# Substitutions in a minibinder against an Aha1-like domain protein

The target is the Activator of Hsp90 ATPase homologue 1/2-like C-terminal domain-containing protein from Actinomycetes.

Target sequence: MSTENRHLTHAPSAYACMLVRRPAAEAFRAFADPDVTSRFWYSKSSGPMVAGTELRWEWETYGASADVRVRDVQEGRLIRFEWGNYEQPTTVELKFTPRTAQATFVEATETGFQGSGDDTVRWVNDTVGGFTTALCAMKALLEHGIQLNAVPDHHPA

Starting minibinder, 85 residues: NLDDMTLDDVLEVYAGQAVYAYELLGDEDAAKFMLWNQAKHLAEEQGLELTVEEAAEYYGEYYAEYGYDEETLRKLLAKAQEEAQ

Modelled complex:
């Protein structure tokens, strides 16, 4: 019953998740309000997550930036945006599901990558790695007030 | 071309990312919760079922280096599955 013989039927998403023992409104605000997000993910944002706007995020430590097109914002429950190549963007959906009044299931799902099988596996690894870093840093911040130092600064291309 | 991609290729990525999460947080339960839900997400996305037993067998190899045995992992994954309901 090895999973090695079960081929994928379509492109996988890049998916990461975390249970955060804080209310859904707080977990949502951590990603919606740059005053909070900049403490665990990007360094700067040109503005808050407002549907229909375009933002610029910067990771100053890494010398990276992204143009972010905010598509949907459902207060306390969901943020959806596009980023990457303007001609073939990928879509990120951040979903916030309360498990209790003091615990939230946070999910980050990115879809829309196009490439070979090897490129897809590499993309999933890189993308899930980035979300894992952000979600762990968010959990440490919200639950304990601790700012994690994200380990990967950058990778040689 | 996805012709040679398997569930195992992606599950291996998820296993590595769960180990990374454990290294960042020192929170074993958080890492296992993440791993189970990622594996479940992948299986559902591909129209497949992945049992707790299959997940425990697969991931036990990765976690053996950190002192986990298959039975302990199976119990924790089953608990995480119940909490995700």
């Amino acid at each position: 019953m090895s999973t090695e013989n079960r081929h994928l039927t379509h492109a996988p998403s890049a998916y990461a998740c975390m249970l955060v023992r804080r209310p859904a409104a707080e977990a949502f605000r951590a990603f919606a309000d740059p005053d909070v997000t900049s403490r665990f993910w990007y360094s700067k944002s040109s503005g808050p997550m407002v549907a229909g706007t375009e933002l610029r995020w910067e990771w100053e430590t890494y010398g990276a930036s992204a143009d972010v097109r905010v598509r949907d914002v459902q207060e306390g429950r969901l943020i959806r945006f596009e980023w990457g190549n303007y001609e073939q963007p990928t879509t990120v959906e951040l979903k916030f599901t309360p498990r209790t009044a003091q615990a939230t299931f946070v999910e980050a799902t990115e879809t829309g990558f196009q490439g070979s099988g090897d490129d897809t596996v590499r993309w999933v690894n890189d993308t899930v790695g980035g979300f894992t870093t952000a979600l762990c840093a968010m959990k440490a911040l919200l639950e304990h007030g601790i700012q994690l130092n994200a380990v990967p600064d950058h990778h040689p291309a | 071309n996805l012709d040679d991609m398997t569930l195992d290729d992606v599950l291996e990525v998820y296993a590595g990312q769960a180990v990374y999460a454990y290294e960042l947080l020192g929170d074993e339960d958080a890492a296992k919760f993440m791993l189970w839900n990622q594996a479940k997400h992948l299986a559902e996305e591909q129209g497949l079922e992945l049992t707790v037993e299959e997940a425990a067998e697969y991931y036990g190899e990765y976690y053996a280096e950190y002192g986990y045995d298959e039975e302990t992992l199976r119990k924790l994954l089953a608990k995480a599955q119940e909490e995700a309901q």

All structures and outcomes here are computed predictions, and none has been tested in the lab.

## 1. M5->Y

M5->Y, in the binder's opening loop, is predicted to weaken binding. The methionine lies against target L8, P12, G117, T120 and V121. Tyrosine keeps the backbone hydrogen bond to L8 and bonds to target D118, but gives up P12 and T120. A rigid ring may follow this surface less well than a flexible chain, at least in this design. The starting sequence remains the parent, the best design so far and the basis for the next mutant.

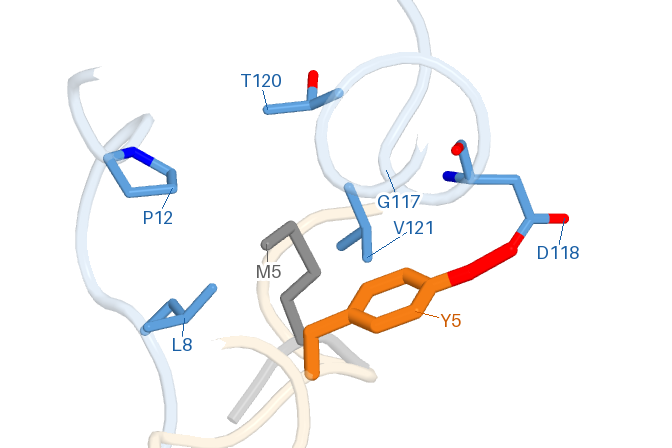
Binder M5->Y, with the old side chain in gray, the new one in orange, and target L8, P12, G117, D118, T120 and V121 in blue. These views use one predicted model apiece and draw its polar contacts as dashes; only those that persist from model to model count as bonds in the text.

## 2. L50->Y

The loop substitution L50->Y is predicted to be tolerated, with no real gain. Leucine only grazes target R6, and tyrosine finds no lasting contact, so the position probably contributes little here. The parent is unchanged.

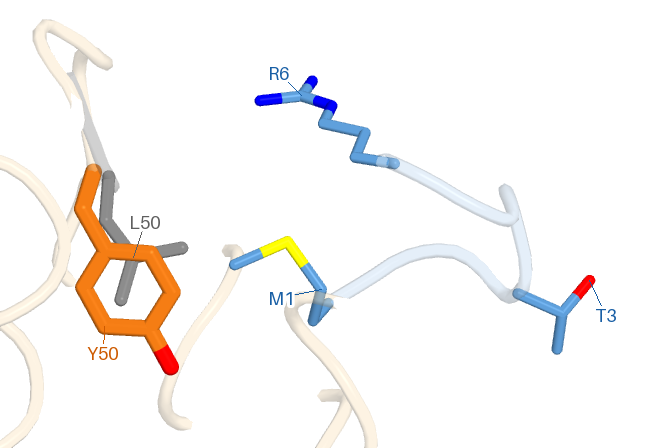
Binder L50->Y with target M1, T3 and R6.

## 3. L11->F/Q38->N

The L11->F/Q38->N mutant is expected to be a stronger binder, and it becomes the parent. Neither leucine nor phenylalanine at position 11, in helix 1, touches the target consistently. In helix 2, the shorter amide of N38 stays against target Y15 and lets go of A16.

These local contacts do not explain the gain. Elsewhere, binder D27 forms a salt bridge with target R21, while binder Q17 trades hydrogen bonding with target N125 for contact with T132. The helices may have settled differently, but neither substitution can be credited alone.

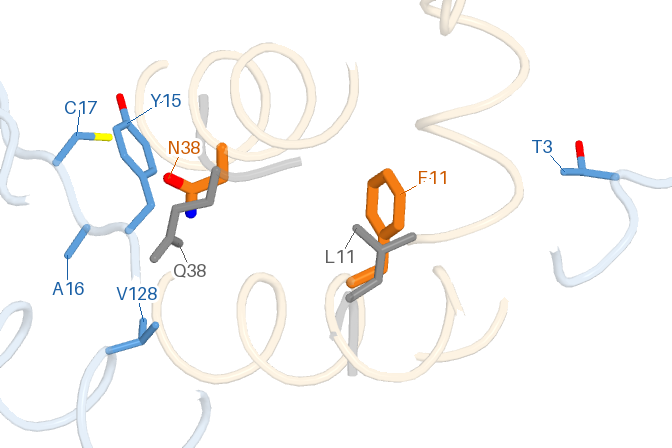
Binder L11->F/Q38->N with target T3, Y15, A16, C17 and V128.

## 4. N38->Y/Q46->E

Together, N38->Y/Q46->E in helix 2 are predicted to be severely damaging, and both are dropped. Y38 reaches more of the target than asparagine does, lying along Y15, A16 and C17 and hydrogen bonding to T132. E46 stays with target L8 and T9 but loses H10, including a bond to its backbone.

Glutamate lacks the amide hydrogens that glutamine can donate to backbone oxygens, which may matter here. The bulky tyrosine could also strain the fit.

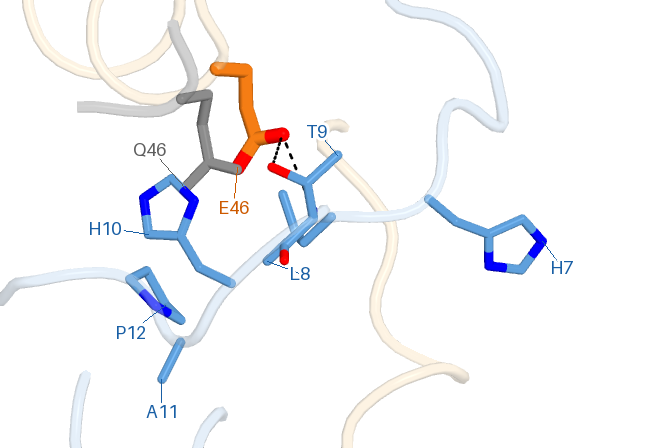
Binder Q46->E beside the target loop from H7 to P12.

## 5. L48->W/E57->N

With L48->W/E57->N, the design is predicted to bind far worse, so the parent stays. The loop tryptophan rests against target R6, which leucine hardly reaches. In helix 3, however, E57 hydrogen bonds to the side chain and backbone of target T3, and the shorter, neutral asparagine loses that hold. Releasing the target's N-terminal tail is a plausible cause, though the tryptophan may share the blame.

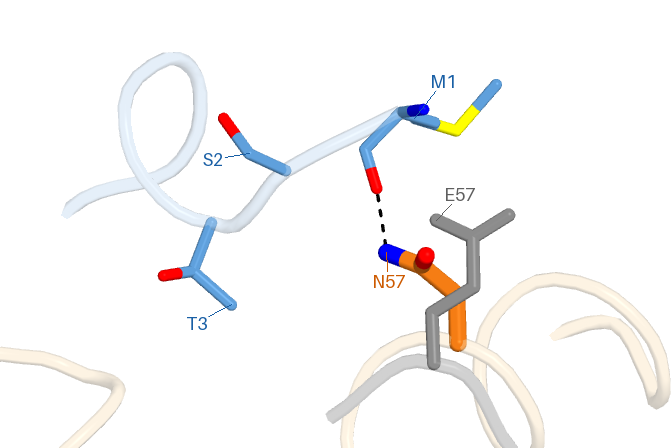
Binder E57->N with target M1, S2 and T3.

## 6. V13->I

Predicted binding is about the same after V13->I in helix 1. Isoleucine retains valine's contacts with target N125 and V128 and extends to V124. There seems to be room for the extra carbon but little reward for it, and the parent keeps valine.

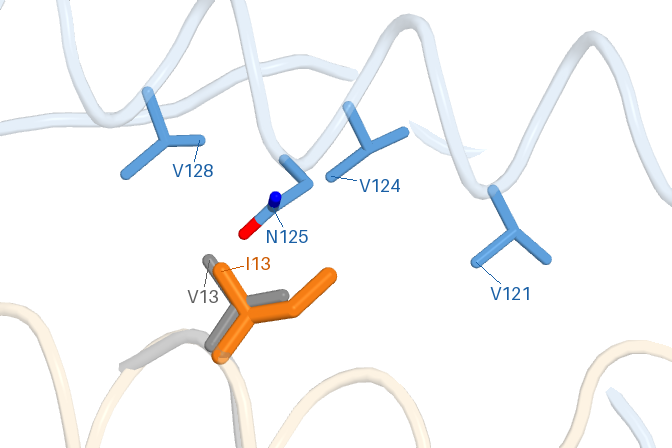
Binder V13->I with target V121, V124, N125 and V128.

## 7. D8->E

D8->E, also in helix 1, is predicted to be neutral and is not carried forward. Both acids touch target N5 and hydrogen bond to it through their own backbone. Glutamate adds a side-chain bond, whose value may be offset by competition with water and the cost of ordering a longer chain.

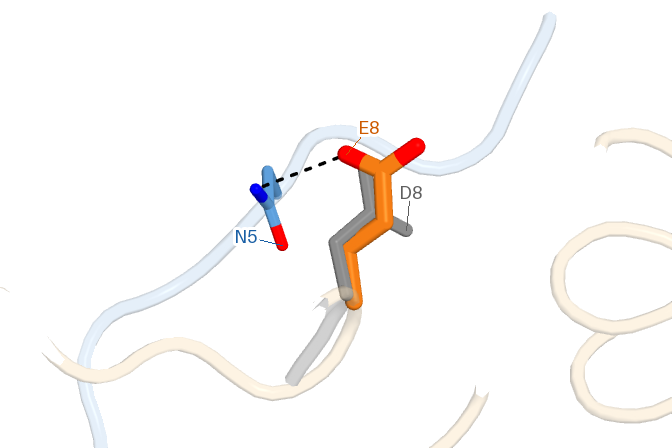
Binder D8->E beside target N5.

## 8. M5->Y

Made in the parent carrying F11 and N38, M5->Y is predicted to leave binding about unchanged. Tyrosine again preserves the backbone pairing with target L8 and loses P12 and T120, this time without bonding to D118. Elsewhere, binder E54 gains a salt bridge to target R6, which might compensate. The cost of a substitution appears to depend on the surrounding sequence. With nothing gained, methionine stays.

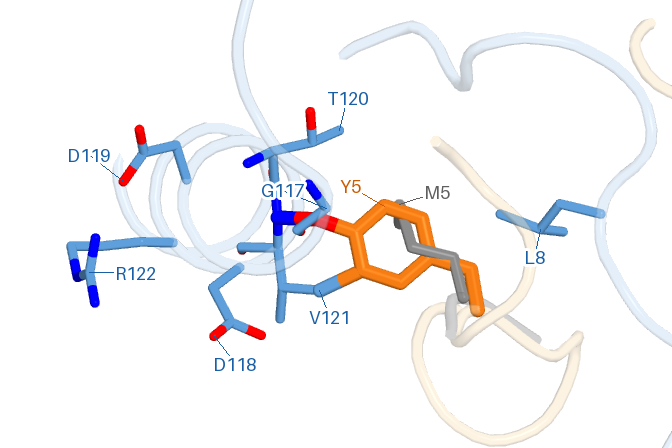
Binder M5->Y with target L8 and the stretch from G117 to R122.

## 9. M5->Y/Y58->K

M5->Y/Y58->K is expected to make a much weaker binder and is set aside. In helix 3, Y58 leans on target T3 and hydrogen bonds to the backbone of E4, whereas lysine only brushes them. Binder Y5 bonds to target D118 but now loses L8, backbone pairing included.

Because M5->Y alone is tolerated in this parent, the damage points to Y58->K, by itself or in combination. A flexible, charged lysine probably supports the target's tail less well than an aromatic ring.

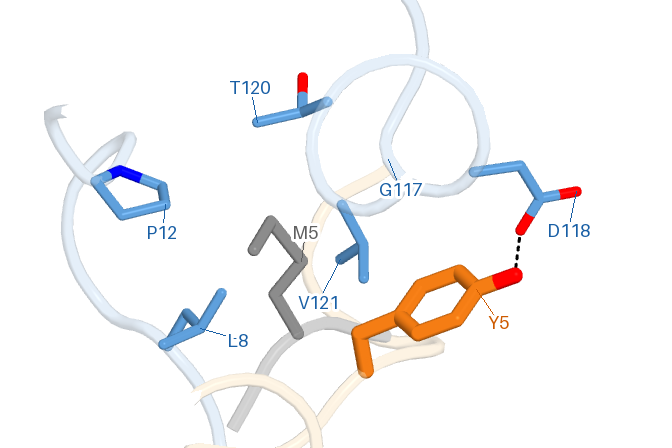
Binder M5->Y with target L8, P12, G117, D118, T120 and V121.

## 10. L7->F/D8->H

The L7->F/D8->H mutant, altered at the start of helix 1, is predicted to bind worse. F7 maintains the backbone pairing with target R6 but loses leucine's close fit against R6 and L8. At binder position 8, histidine engages target E4 in place of N5. The rings may displace the tail, although the salt bridge from binder D27 to target R21 also disappears. Neither substitution is kept.

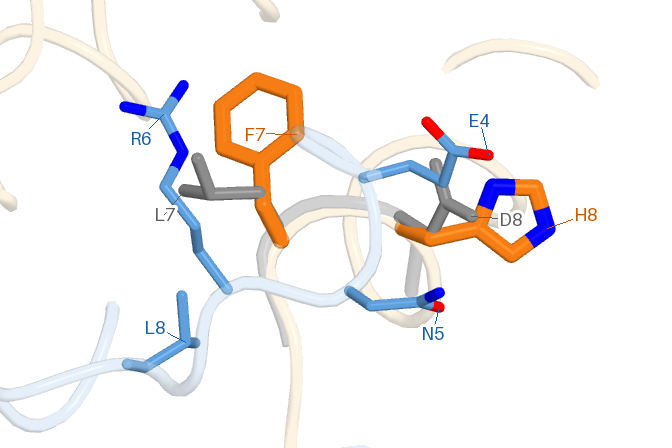
Binder L7->F/D8->H with target E4, N5, R6 and L8.

## 11. A30->W/E45->S

In helix 2, A30->W/E45->S is predicted to weaken binding greatly, and the parent stands. The original A30 sits just within reach of target M18, L19 and K139, while E45 touches P12 and hydrogen bonds to the backbone and side chain of S13.

The mutant cannot be placed reliably on the target, so there are no new contacts to interpret. Tryptophan may be too large for alanine's space, serine may be too short to reach target S13, or both.

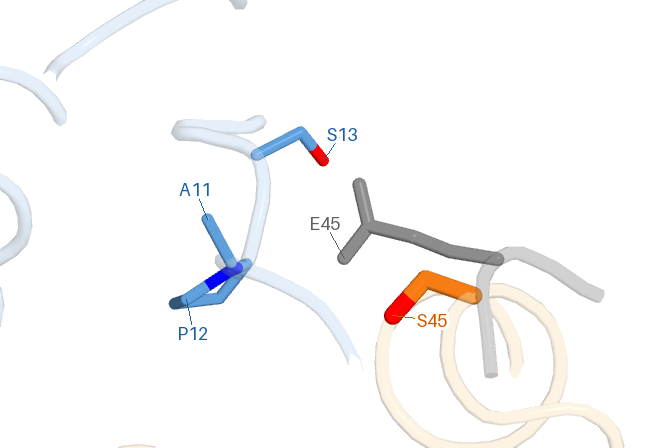
Binder E45->S with target A11, P12 and S13.

## 12. L42->F

L42->F in helix 2 is predicted to strengthen binding. Leucine has no persistent contact with the target, but phenylalanine reaches L8. That target leucine already meets binder M5, L7 and Q46, so the ring probably helps enclose its nonpolar side chain. Binder L7 and D8 also pick up contacts with target T3. This mutant becomes the parent, carrying F11, N38 and F42.

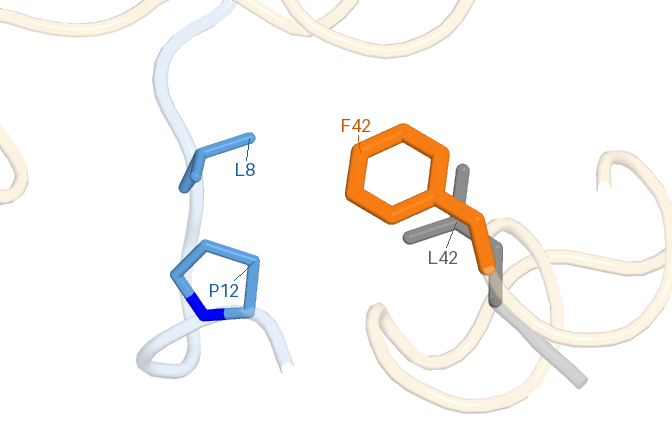
Binder L42->F with target L8 and P12.

## 13. D4->E/E83->L

The D4->E/E83->L mutant is expected to bind about as well as the parent and does not replace it. In the opening loop, the longer E4 hydrogen bonds to the backbone of target G117, which aspartate scarcely touches. In helix 4, L83 stays against target L19 but cannot make glutamate's salt bridge with R21. The gain and loss may cancel, or both may be small.

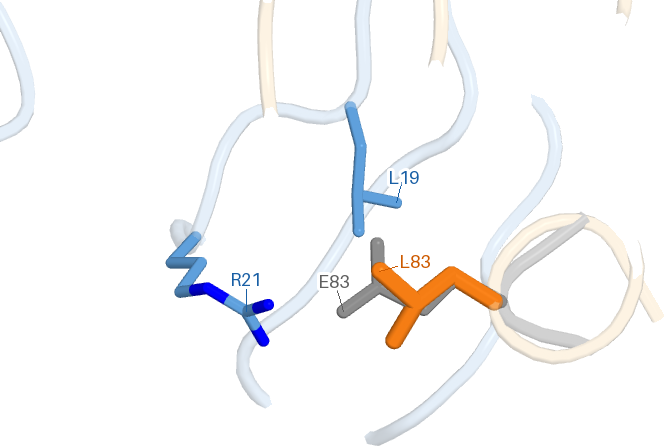
Binder E83->L with target L19 and R21.

## 14. Q17->H/T72->E

Q17->H/T72->E is predicted to be tolerated without improving on the parent, which is retained. In helix 1, histidine reproduces glutamine's hydrogen bonding to target N125 and its contact with V128, and also touches G129. Both side chains can donate and accept hydrogen bonds, which may explain the easy exchange. Binder position 72, in helix 4, makes no regular target contact with either residue.

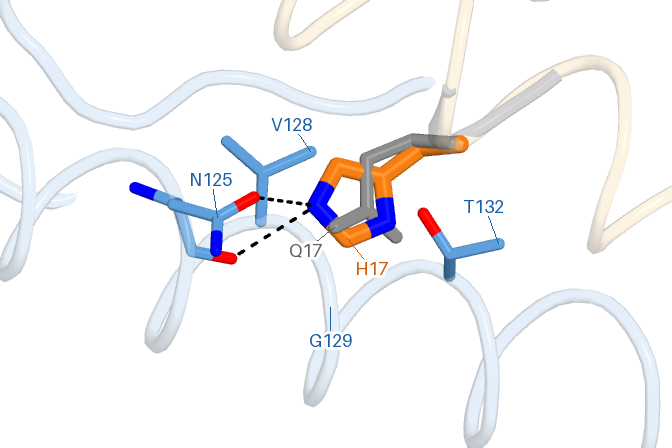
Binder Q17->H with target N125, V128, G129 and T132.

## 15. Y20->L/L25->F

Y20->L/L25->F, toward the end of helix 1, is predicted to be highly damaging and is discarded. Y20 lies against target T132 and T133 and hydrogen bonds to T133 and H154. Leucine, shorter and without a hydroxyl, gives up nearly all of this. F25 spreads from target C136 to K139 and A140, but its binder neighbor L24 loses C136. The missing tyrosine is a likely cause, though crowding by phenylalanine cannot be excluded.

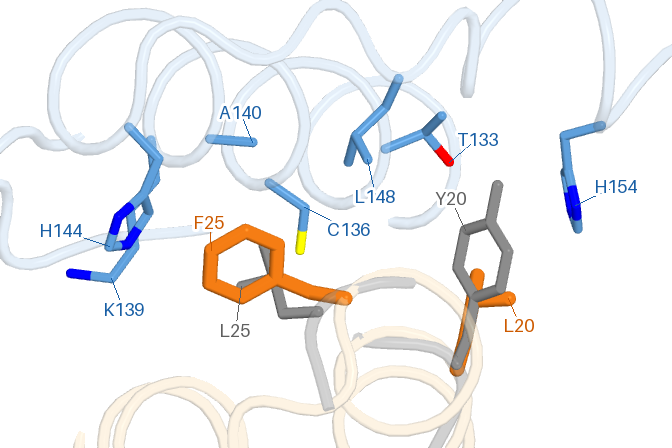
Binder Y20->L/L25->F with target residues including T133, C136, K139, A140 and H154.

## The final design

The best design carries L11->F/Q38->N/L42->F and is predicted to bind far better than the starting sequence, with a confidently modelled interface. In this complex, binder F11 reaches target M1 and T3, and binder N38 hydrogen bonds to the backbone of target C17.

Final sequence: NLDDMTLDDVFEVYAGQAVYAYELLGDEDAAKFMLWNNAKHFAEEQGLELTVEEAAEYYGEYYAEYGYDEETLRKLLAKAQEEAQ

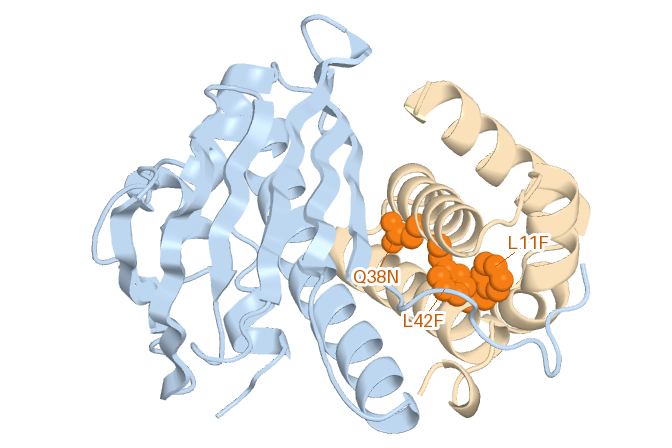
The final complex, with the target in pale blue, the binder in pale orange and the side chains that differ from the start as orange spheres.

## What this target wants from a binder

The predictions favor a binder that holds the target's N-terminal tail. Binder M5 and L7 pair with its backbone and, together with F42, surround target L8 with nonpolar side chains. Phenylalanine at 42 is the only substitution predicted to help on its own. Around this cluster, the favored binder residues are long hydrogen-bonding ones, with E45 at target S13, Q46 at T9 and H10, and probably E57 near T3, alongside the aromatic Y58.

Along the target's helix from V121 to K139, the favored binder has valine or isoleucine at 13, glutamine or histidine at 17, tyrosine at 20, leucines at 24 and 25, and a small residue at 30. Binder F33, M34 and H41 cover the target strand from Y15 to L19, though they remain untested. A compact N38 is favored jointly with F11.

The predictions argue against removing hydrogen-bonding groups or changing their reach or charge at binder positions 20, 45, 46, 57 and 58, although each warning comes from a double mutant. Added bulk also calls for care: rings at 7, 8, 25, 30, 38 and 48 all occur in mutants predicted to bind worse, and tyrosine at 5 is neutral at best. A larger side chain is best supported where it reaches a nonpolar target residue and leaves the surrounding hydrogen bonds intact.